Biochemist: The target is creatinine amidohydrolase from Bacillota: MTENKMNNQIEYMKRPEVEAAFEKYNTVILPIGATEQHGPHMPYGTDTYLAHEMSVRLAKKIKSLILPAMPFGYSWVWRDIPGSVVISVEHVKGIVKDIAHSMARNGMEKMIIINGHGANDSALKYAVRELSDEINMEIYYFTYPGLKEASKHSESEKWHGMVHACELETSWLLTVYPELCDMDKAVKEYPNDREAVKYHNSSLPMGALSNSGVFGDATKATKEKGEVMMEELVNYMFDILEGK

The starting design is a 68-residue minibinder: MDFDELSDEELEELFEEIIDMFDNGELTDYFDDSQMYQLILVISDYIEENGVNDDGDDALGILFMHLL

Here is the predicted structure of the unmutated complex.
Amino acid sequence: MTENKMNNQIEYMKRPEVEAAFEKYNTVILPIGATEQHGPHMPYGTDTYLAHEMSVRLAKKIKSLILPAMPFGYSWVWRDIPGSVVISVEHVKGIVKDIAHSMARNGMEKMIIINGHGANDSALKYAVRELSDEINMEIYYFTYPGLKEASKHSESEKWHGMVHACELETSWLLTVYPELCDMDKAVKEYPNDREAVKYHNSSLPMGALSNSGVFGDATKATKEKGEVMMEELVNYMFDILEGK
Amino acid sequence: MDFDELSDEELEELFEEIIDMFDNGELTDYFDDSQMYQLILVISDYIEENGVNDDGDDALGILFMHLL
Repeated sequence: MTENKMNNQIEYMKRPEVEAAFEKYNTVILPIGATEQHGPHMPYGTDTYLAHEMSVRLAKKIKSLILPAMPFGYSWVWRDIPGSVVISVEHVKGIVKDIAHSMARNGMEKMIIINGHGANDSALKYAVRELSDEINMEIYYFTYPGLKEASKHSESEKWHGMVHACELETSWLLTVYPELCDMDKAVKEYPNDREAVKYHNSSLPMGALSNSGVFGDATKATKEKGEVMMEELVNYMFDILEGK
Repeated sequence: MDFDELSDEELEELFEEIIDMFDNGELTDYFDDSQMYQLILVISDYIEENGVNDDGDDALGILFMHLL
């Protein structure tokens, strides 16, 4: 970690700084990711790093503190791939709720959850809905919102650069940690989307459809596209938060 | 809803709706996982028969990403 002058990331602040910040800020961002395979070219922390980066960029547009990113999520489809960590939906929900209660107890009025891992979404939805009955806090959650605009920059043959360890994710990670990307190992793999039905309503993890762990075309990724697309996602979140 | 009975025009409207539902955090309010798998098949068939449609391709990516 290079020297970072960010005065709003709680994990780098000492107690007097945090106490002062809680007098000045009423909003906190919780980044949440996962620890799961991301093909041969990207680290297992990718979702966490992207959630954190979106949080840092959003906090330049709104006045907010940033919590340490939660680096584990519901990575069930990758459960048979070494190093993937599966936190149950119930525990993801429970941890998020406990964090929200801790923030509300000490006067935070708004929490923004920025999610880097699609499968966490159901846990977040129900956490936020249950919290609305438990605490007086305004809570938003976002899972890569505004992908339609971001995906227009895609050069992938299918899925507009989406899915997993794909053009979009790889492009985004290149803006954050290009040194953690081994682009010589990036691949294109489009598992048969019709074969996905073998896995619906079953205990079989759909991740098994991909040999490399890539769903998409990581070879199309560039840092330049990643910057434009990241800014578009952040602007989408900002517009929602400000558009009332 | 029986997605196999939708006309091409109705499907194209549904693609835009899927994108909007996802962007609004509402996708799982309209579709369960079984329906999302059905949609993947129907959209894949549409694209094979009609060629790439930008909204259909986005909807496929969204559905796949959600299920992973």

How does it sit?

Structural biologist: Every structure and outcome here is computed, not measured. Binder helix 1 lies against target Gly146 to Lys148, helix 2 reaches Lys125 and Arg129, and helix 3 follows the target helix bearing Arg194 and His200. Helix 4 covers the target loop around Trp159, and the binder's last residue meets Trp78. Throughout, numbers above 68 belong to the target.

Biochemist: The first step is Ile19→Val/Leu41→Ile. Binder Ile19 rests on target Lys148, and Leu41 on Arg194 and Val197.

Structural biologist: The predicted effect is neutral, so the start remains the working design. Both replacements keep the same partners, suggesting that similar branched hydrocarbons serve equally well.

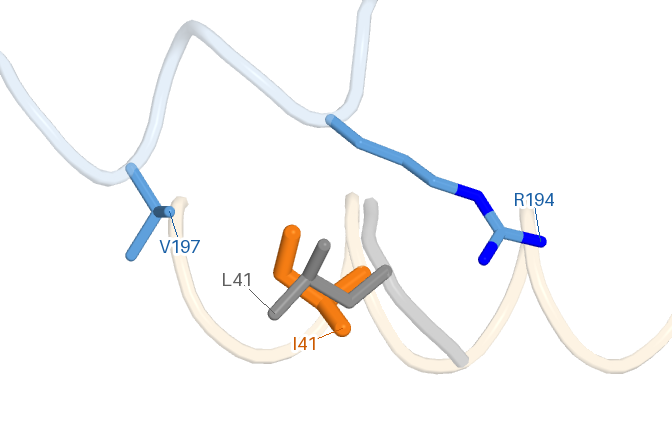
Leu41→Ile beside Arg194 and Val197, with the old side chain gray, the new one orange and target residues blue. Here and below, any dashes link polar atoms that lie close in one sampled model; the text counts only contacts that most of the models share.

Biochemist: What about Phe22→Gln/Ser44→Ala? Phe22 leans on target Leu147, and Ser44 hydrogen-bonds to Asp193.

Structural biologist: The calculation favors this pair, and it enters the working design. Gln22 still touches Leu147 and adds hydrogen bonds to the backbone of Thr143 and Tyr144, which a phenyl ring cannot make. Ala44 only grazes the target, while binder Asp20 gains a salt bridge to Lys148. The amide plausibly helps, though neither mutation is isolated.

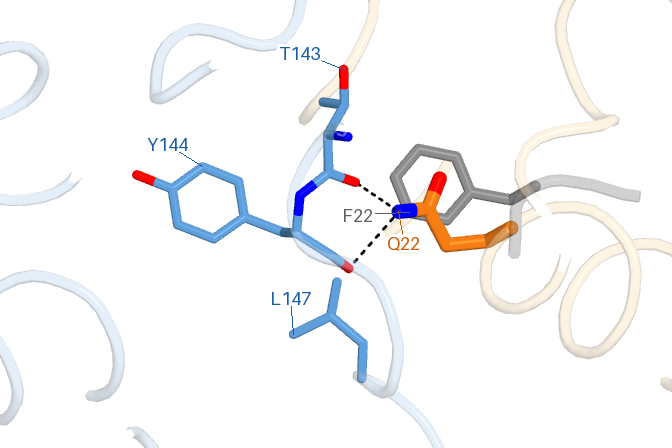
Phe22→Gln with target Thr143, Tyr144 and Leu147.

Biochemist: Next is Leu41→Gln/Gly61→Ser. Leu41 covers target Arg194 and Val197; Gly61 skims Trp159, Met162 and Val163.

Structural biologist: That is predicted to be severely damaging, and is dropped. Gln41 hardly reaches its partners, while Ser61 presses against Trp159 and Met162. Lost nonpolar packing, crowding at 61, or both could be responsible.

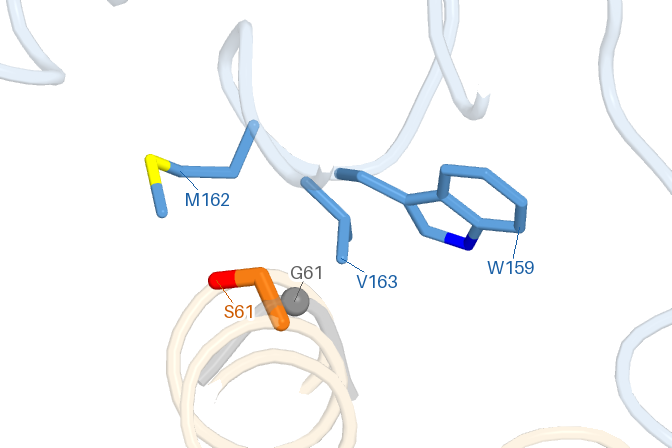
Gly61→Ser with target Trp159, Met162 and Val163.

Biochemist: And Ile19→Val/Tyr37→Phe? Ile19 contacts target Lys148, and Tyr37 lies on Ala196, His200 and Met206.

Structural biologist: The predicted effect is negative, so both revert. Val19 keeps its contact, and Phe37 trades Met206 for Val197. Since Val19 was tolerated in the first pair, suspicion falls on losing the hydroxyl near His200.

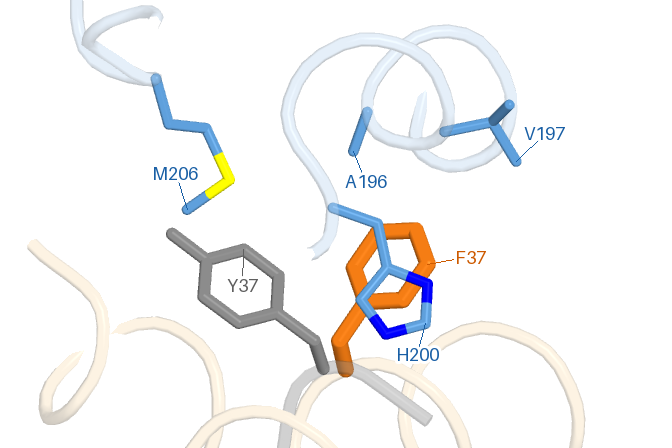
Tyr37→Phe with target Ala196, Val197, His200 and Met206.

Biochemist: Then Asp23→Asn/Leu67→Gln. Asp23 hydrogen-bonds to the target backbone from Gly146 to Lys148 and touches Tyr236. Leu67 brushes Val77 and Met206.

Structural biologist: These are strongly disfavored by the calculation and discarded. No reliable binding mode emerges, leaving no new contacts to interpret. A carboxylate suits a run of backbone NH groups better than an amide does, but Gln67 may also contribute.

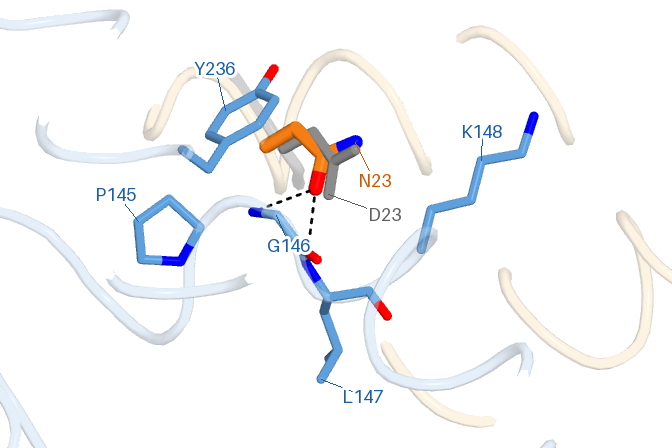
Asp23→Asn with target Gly146, Leu147, Lys148 and Tyr236.

Biochemist: How does Tyr37→Glu/Leu60→His fare? Tyr37 sits against target Ala196, His200 and Met206, and Leu60 against Trp159.

Structural biologist: It is predicted to be advantageous, and both are carried forward. Glu37 hydrogen-bonds to His200 and lies along Val197. His60 keeps Trp159 and also reaches Asp193. Each offers a polar group to a polar neighbor, so either could supply the gain.

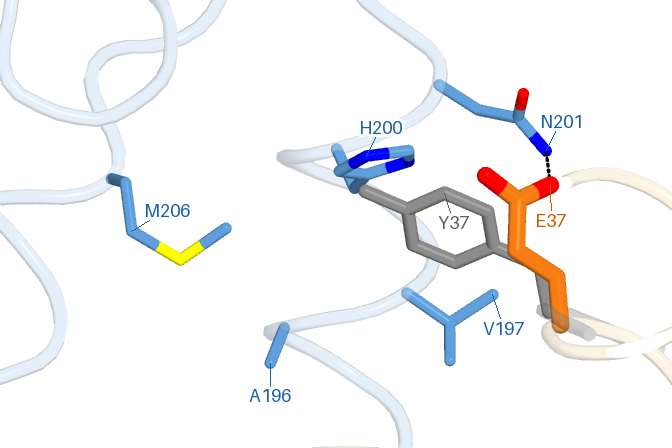
Tyr37→Glu with target Val197, His200 and Asn201.

Biochemist: Now Glu37→Phe/Leu68→Ala. Glu37 has that bond to target His200. Leu68 nestles among Val77, Trp78, Val163, Met206 and Phe215.

Structural biologist: The predicted effect is strongly negative, and the working design stands. Phe37 touches more residues but cannot make the hydrogen bond. Ala68 retains only a backbone bond to Trp78, vacating a hydrophobic pocket. Both losses probably count.

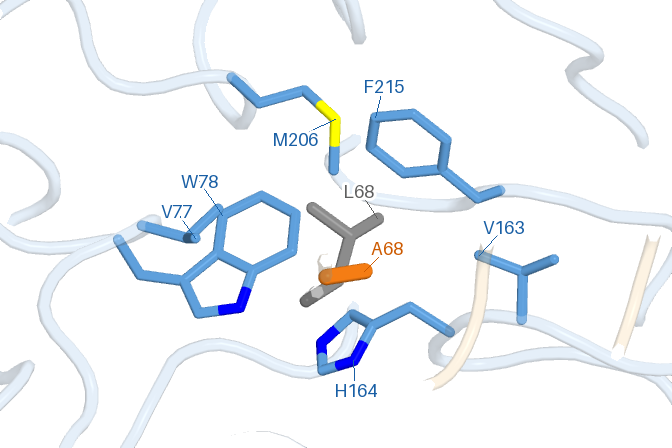
Leu68→Ala with target Val77, Trp78, Val163, Met206 and Phe215.

Biochemist: What of Asn24→Leu/Glu48→Trp? Asn24 hydrogen-bonds to target Tyr236, and Glu48 forms a salt bridge with Arg194.

Structural biologist: The calculation heavily disfavors them, so neither stays. The binder's placement becomes too uncertain to read contacts. Replacing two polar partners with hydrophobic groups is a plausible cause.

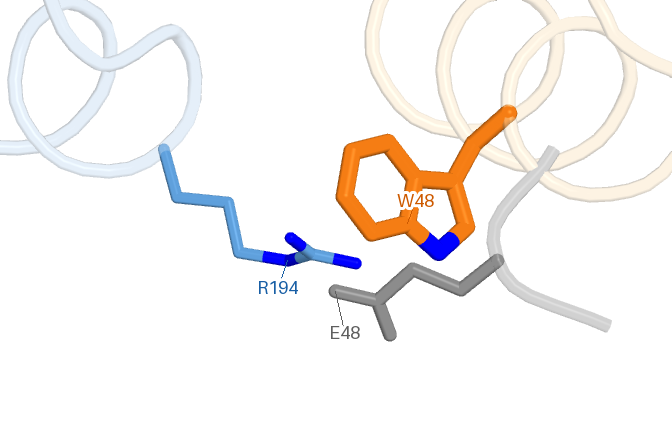
Glu48→Trp beside target Arg194, overlaid on the working design's pose.

Biochemist: Take Ala44→Trp/Met65→Val. Ala44 is just within reach of target Asp193 and Arg194, and Met65 contacts Leu147.

Structural biologist: This step is predicted to be very damaging and is set aside. Trp44 lies against those two charged residues, and the shorter Val65 meets Met162 instead of Leu147. Binder Gln22 also loses Leu147, so added bulk or lost reach may be disturbing helix 1.

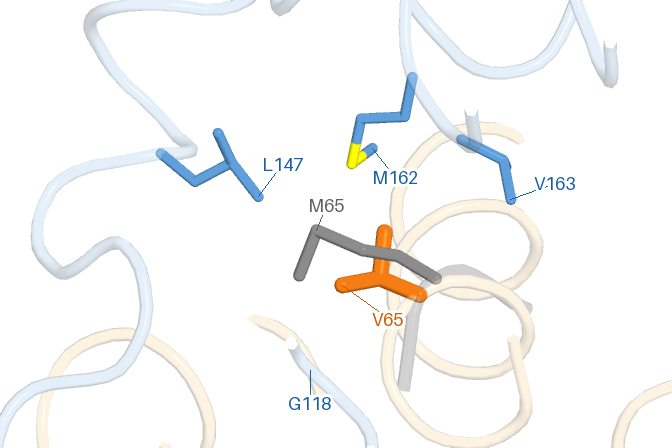
Met65→Val with target Leu147, Met162 and Val163.

Biochemist: And Thr28→Asp/Asp33→Ser? Thr28 touches target Asp121 and bonds through its backbone to Lys125. Asp33 grazes His200.

Structural biologist: They are sharply disfavored, and nothing is kept. Asp28 gains a salt bridge to Lys125 but sits close to the like-charged Asp121, and repulsion may outweigh the gain. Ser33 remains marginal, while binder Asp20 and Gln22 lose contacts.

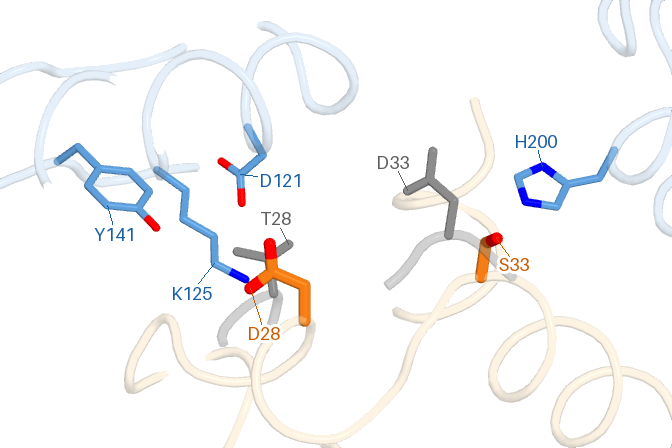
Thr28→Asp/Asp33→Ser with target Asp121, Lys125 and His200.

Biochemist: Next comes Asp58→Met/Leu68→Ile. Asp58 rests on target His160, and Leu68 fills the pocket by Trp78.

Structural biologist: Here the predicted effect is positive, and both join the working design. Met58 spans His160 and Lys148. Ile68 keeps most pocket contacts, exchanging Met206 for His164. Longer reach at 58 or a better-fitting branch at 68 could explain it.

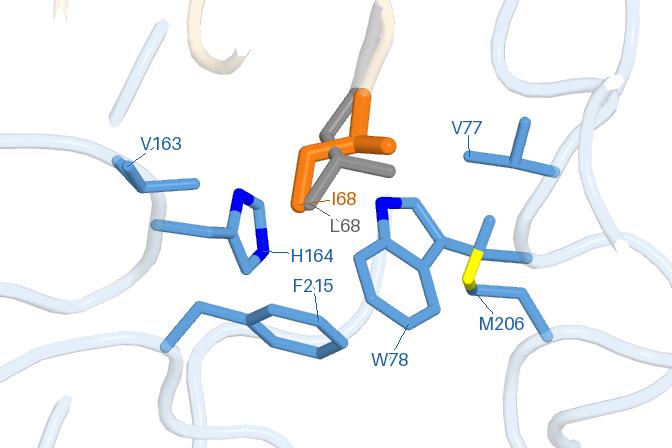
Leu68→Ile with target Val77, Trp78, Val163, His164 and Phe215.

Biochemist: What happens with Leu41→Gly/Glu48→Gln? Leu41 lies on target Arg194 and Val197, and Glu48 pairs with that arginine.

Structural biologist: The calculation disfavors the step, and it is left behind. Gly41 scarcely meets Val197, Gln48 reduces the salt bridge to a hydrogen bond, and binder Glu37 loses His200. Helix 3 apparently loosens its hold, and glycine may destabilize the helix itself.

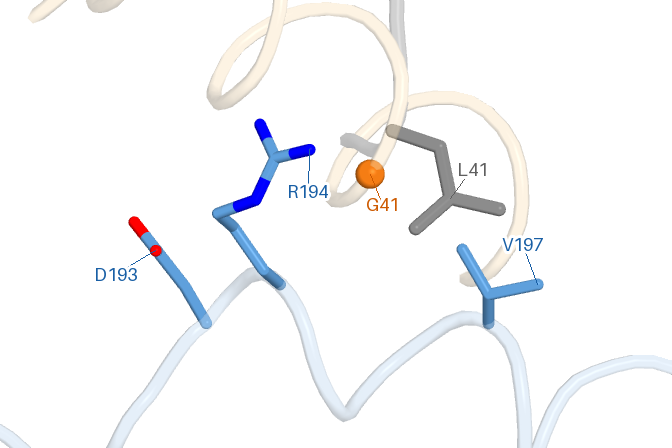
Leu41→Gly with target Asp193, Arg194 and Val197.

Biochemist: Then Met58→Phe/Gly61→Ala. Met58 touches target Lys148 and His160, and Gly61 faces Trp159, Met162 and Val163.

Structural biologist: Predicted to be damaging, this pair is not retained. Phe58 adds Leu147, Ser151 and Met162, and Ala61 meets Trp159 and Met162, yet binder Asp57 loses His160. Extra bulk may prop helix 4 away from the loop, consistent with the Ser61 result.

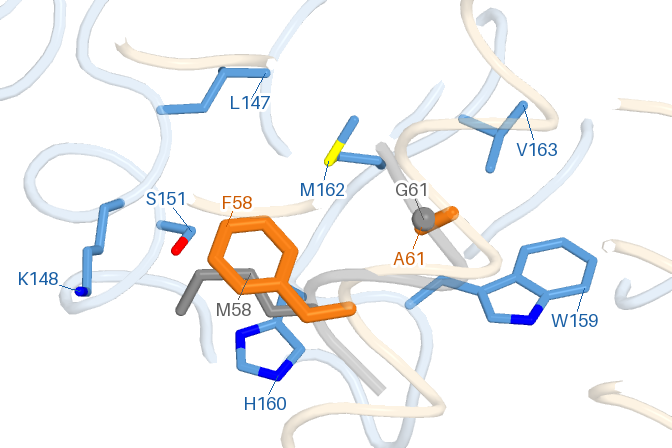
Met58→Phe/Gly61→Ala with target Lys148, Trp159, His160 and Met162.

Biochemist: How about Met58→Phe/Phe64→Tyr? Met58 is as before, and Phe64 sits among target Trp159, Val163, Asp193, Ala196 and Phe215.

Structural biologist: The predicted effect is negative, so the working design is unchanged. Phe58 again spreads widely and Tyr64 gains a hydrogen bond to Asp193, but Glu37 loses its bond to His200. Phe58 is common to both setbacks, though never alone, and the contacts don't settle the cause.

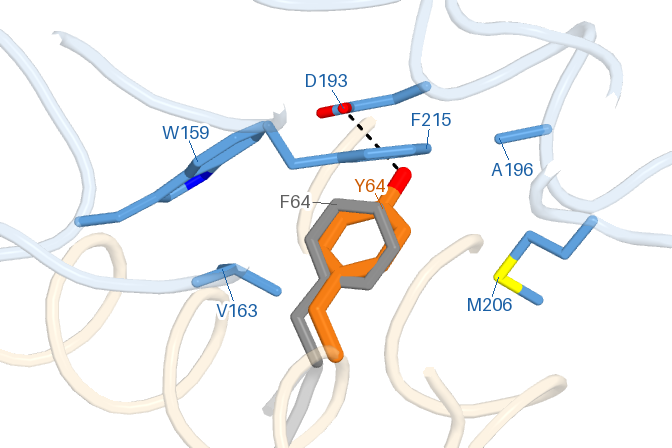
Phe64→Tyr with target Trp159, Val163, Asp193, Ala196 and Phe215.

Biochemist: And Ile40→Gly/Ile68→Gly? Ile40 leans on target Val197, and Ile68 occupies the Trp78 pocket.

Structural biologist: The calculation disfavors these, and both isoleucines stay. Gly40 makes no lasting contact, and Gly68 holds only backbone bonds to Trp78 and His164. Losing hydrophobic packing at both sites is the likely cost.

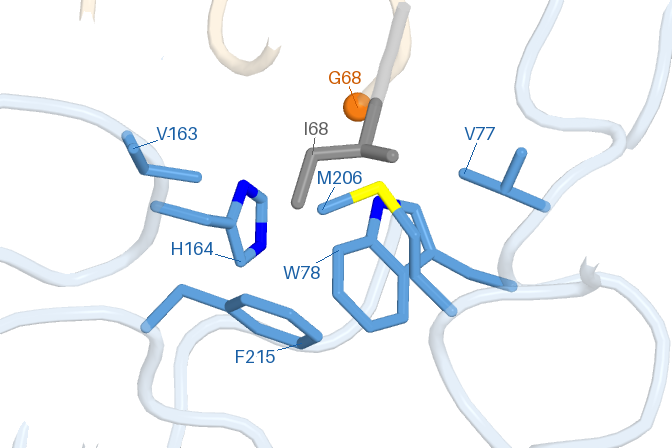
Ile68→Gly with target Val77, Trp78, Val163, His164 and Phe215.

Biochemist: Which design comes out best?

Structural biologist: The one carrying Phe22→Gln/Tyr37→Glu/Ser44→Ala/Asp58→Met/Leu60→His/Leu68→Ile: MDFDELSDEELEELFEEIIDMQDNGELTDYFDDSQMEQLILVIADYIEENGVNDDGDMAHGILFMHLI

The calculation favors it strongly over the start, and its modelled interface is confident.

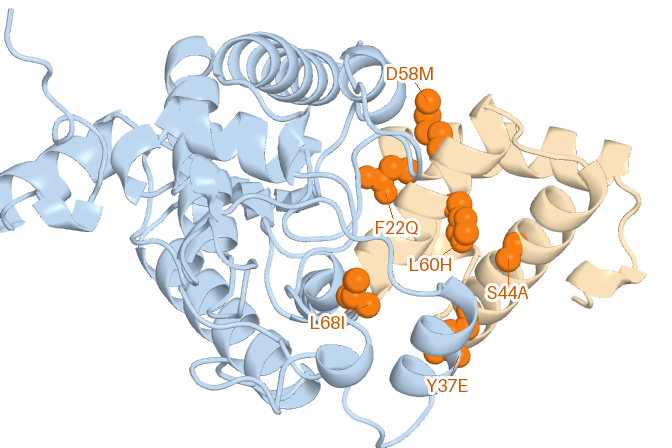
The final complex, target pale blue and binder pale orange, with side chains that differ from the start as orange spheres.

Biochemist: So what does this target want?

Structural biologist: Mutations came in pairs, so individual roles are inferred. The predictions favor Gln22 and Asp23 on the binder for bonding to the target backbone between Thr143 and Lys148, a polar group such as Glu37 for His200, and acids at 45 and 48 for Arg194. They favor aliphatic side chains at 40 and 41 over Val197, Phe64 and His60 against Trp159, flexible methionines at 58 and 65, and a branched hydrophobe at 68 in the Trp78 pocket.

They favor keeping 44 small and 61 as glycine, and avoiding phenylalanine at 37 or 58, an acid at 28 beside Asp121, and truncation at 41 or 68. More contacts do not help by themselves when the existing polar anchors are lost.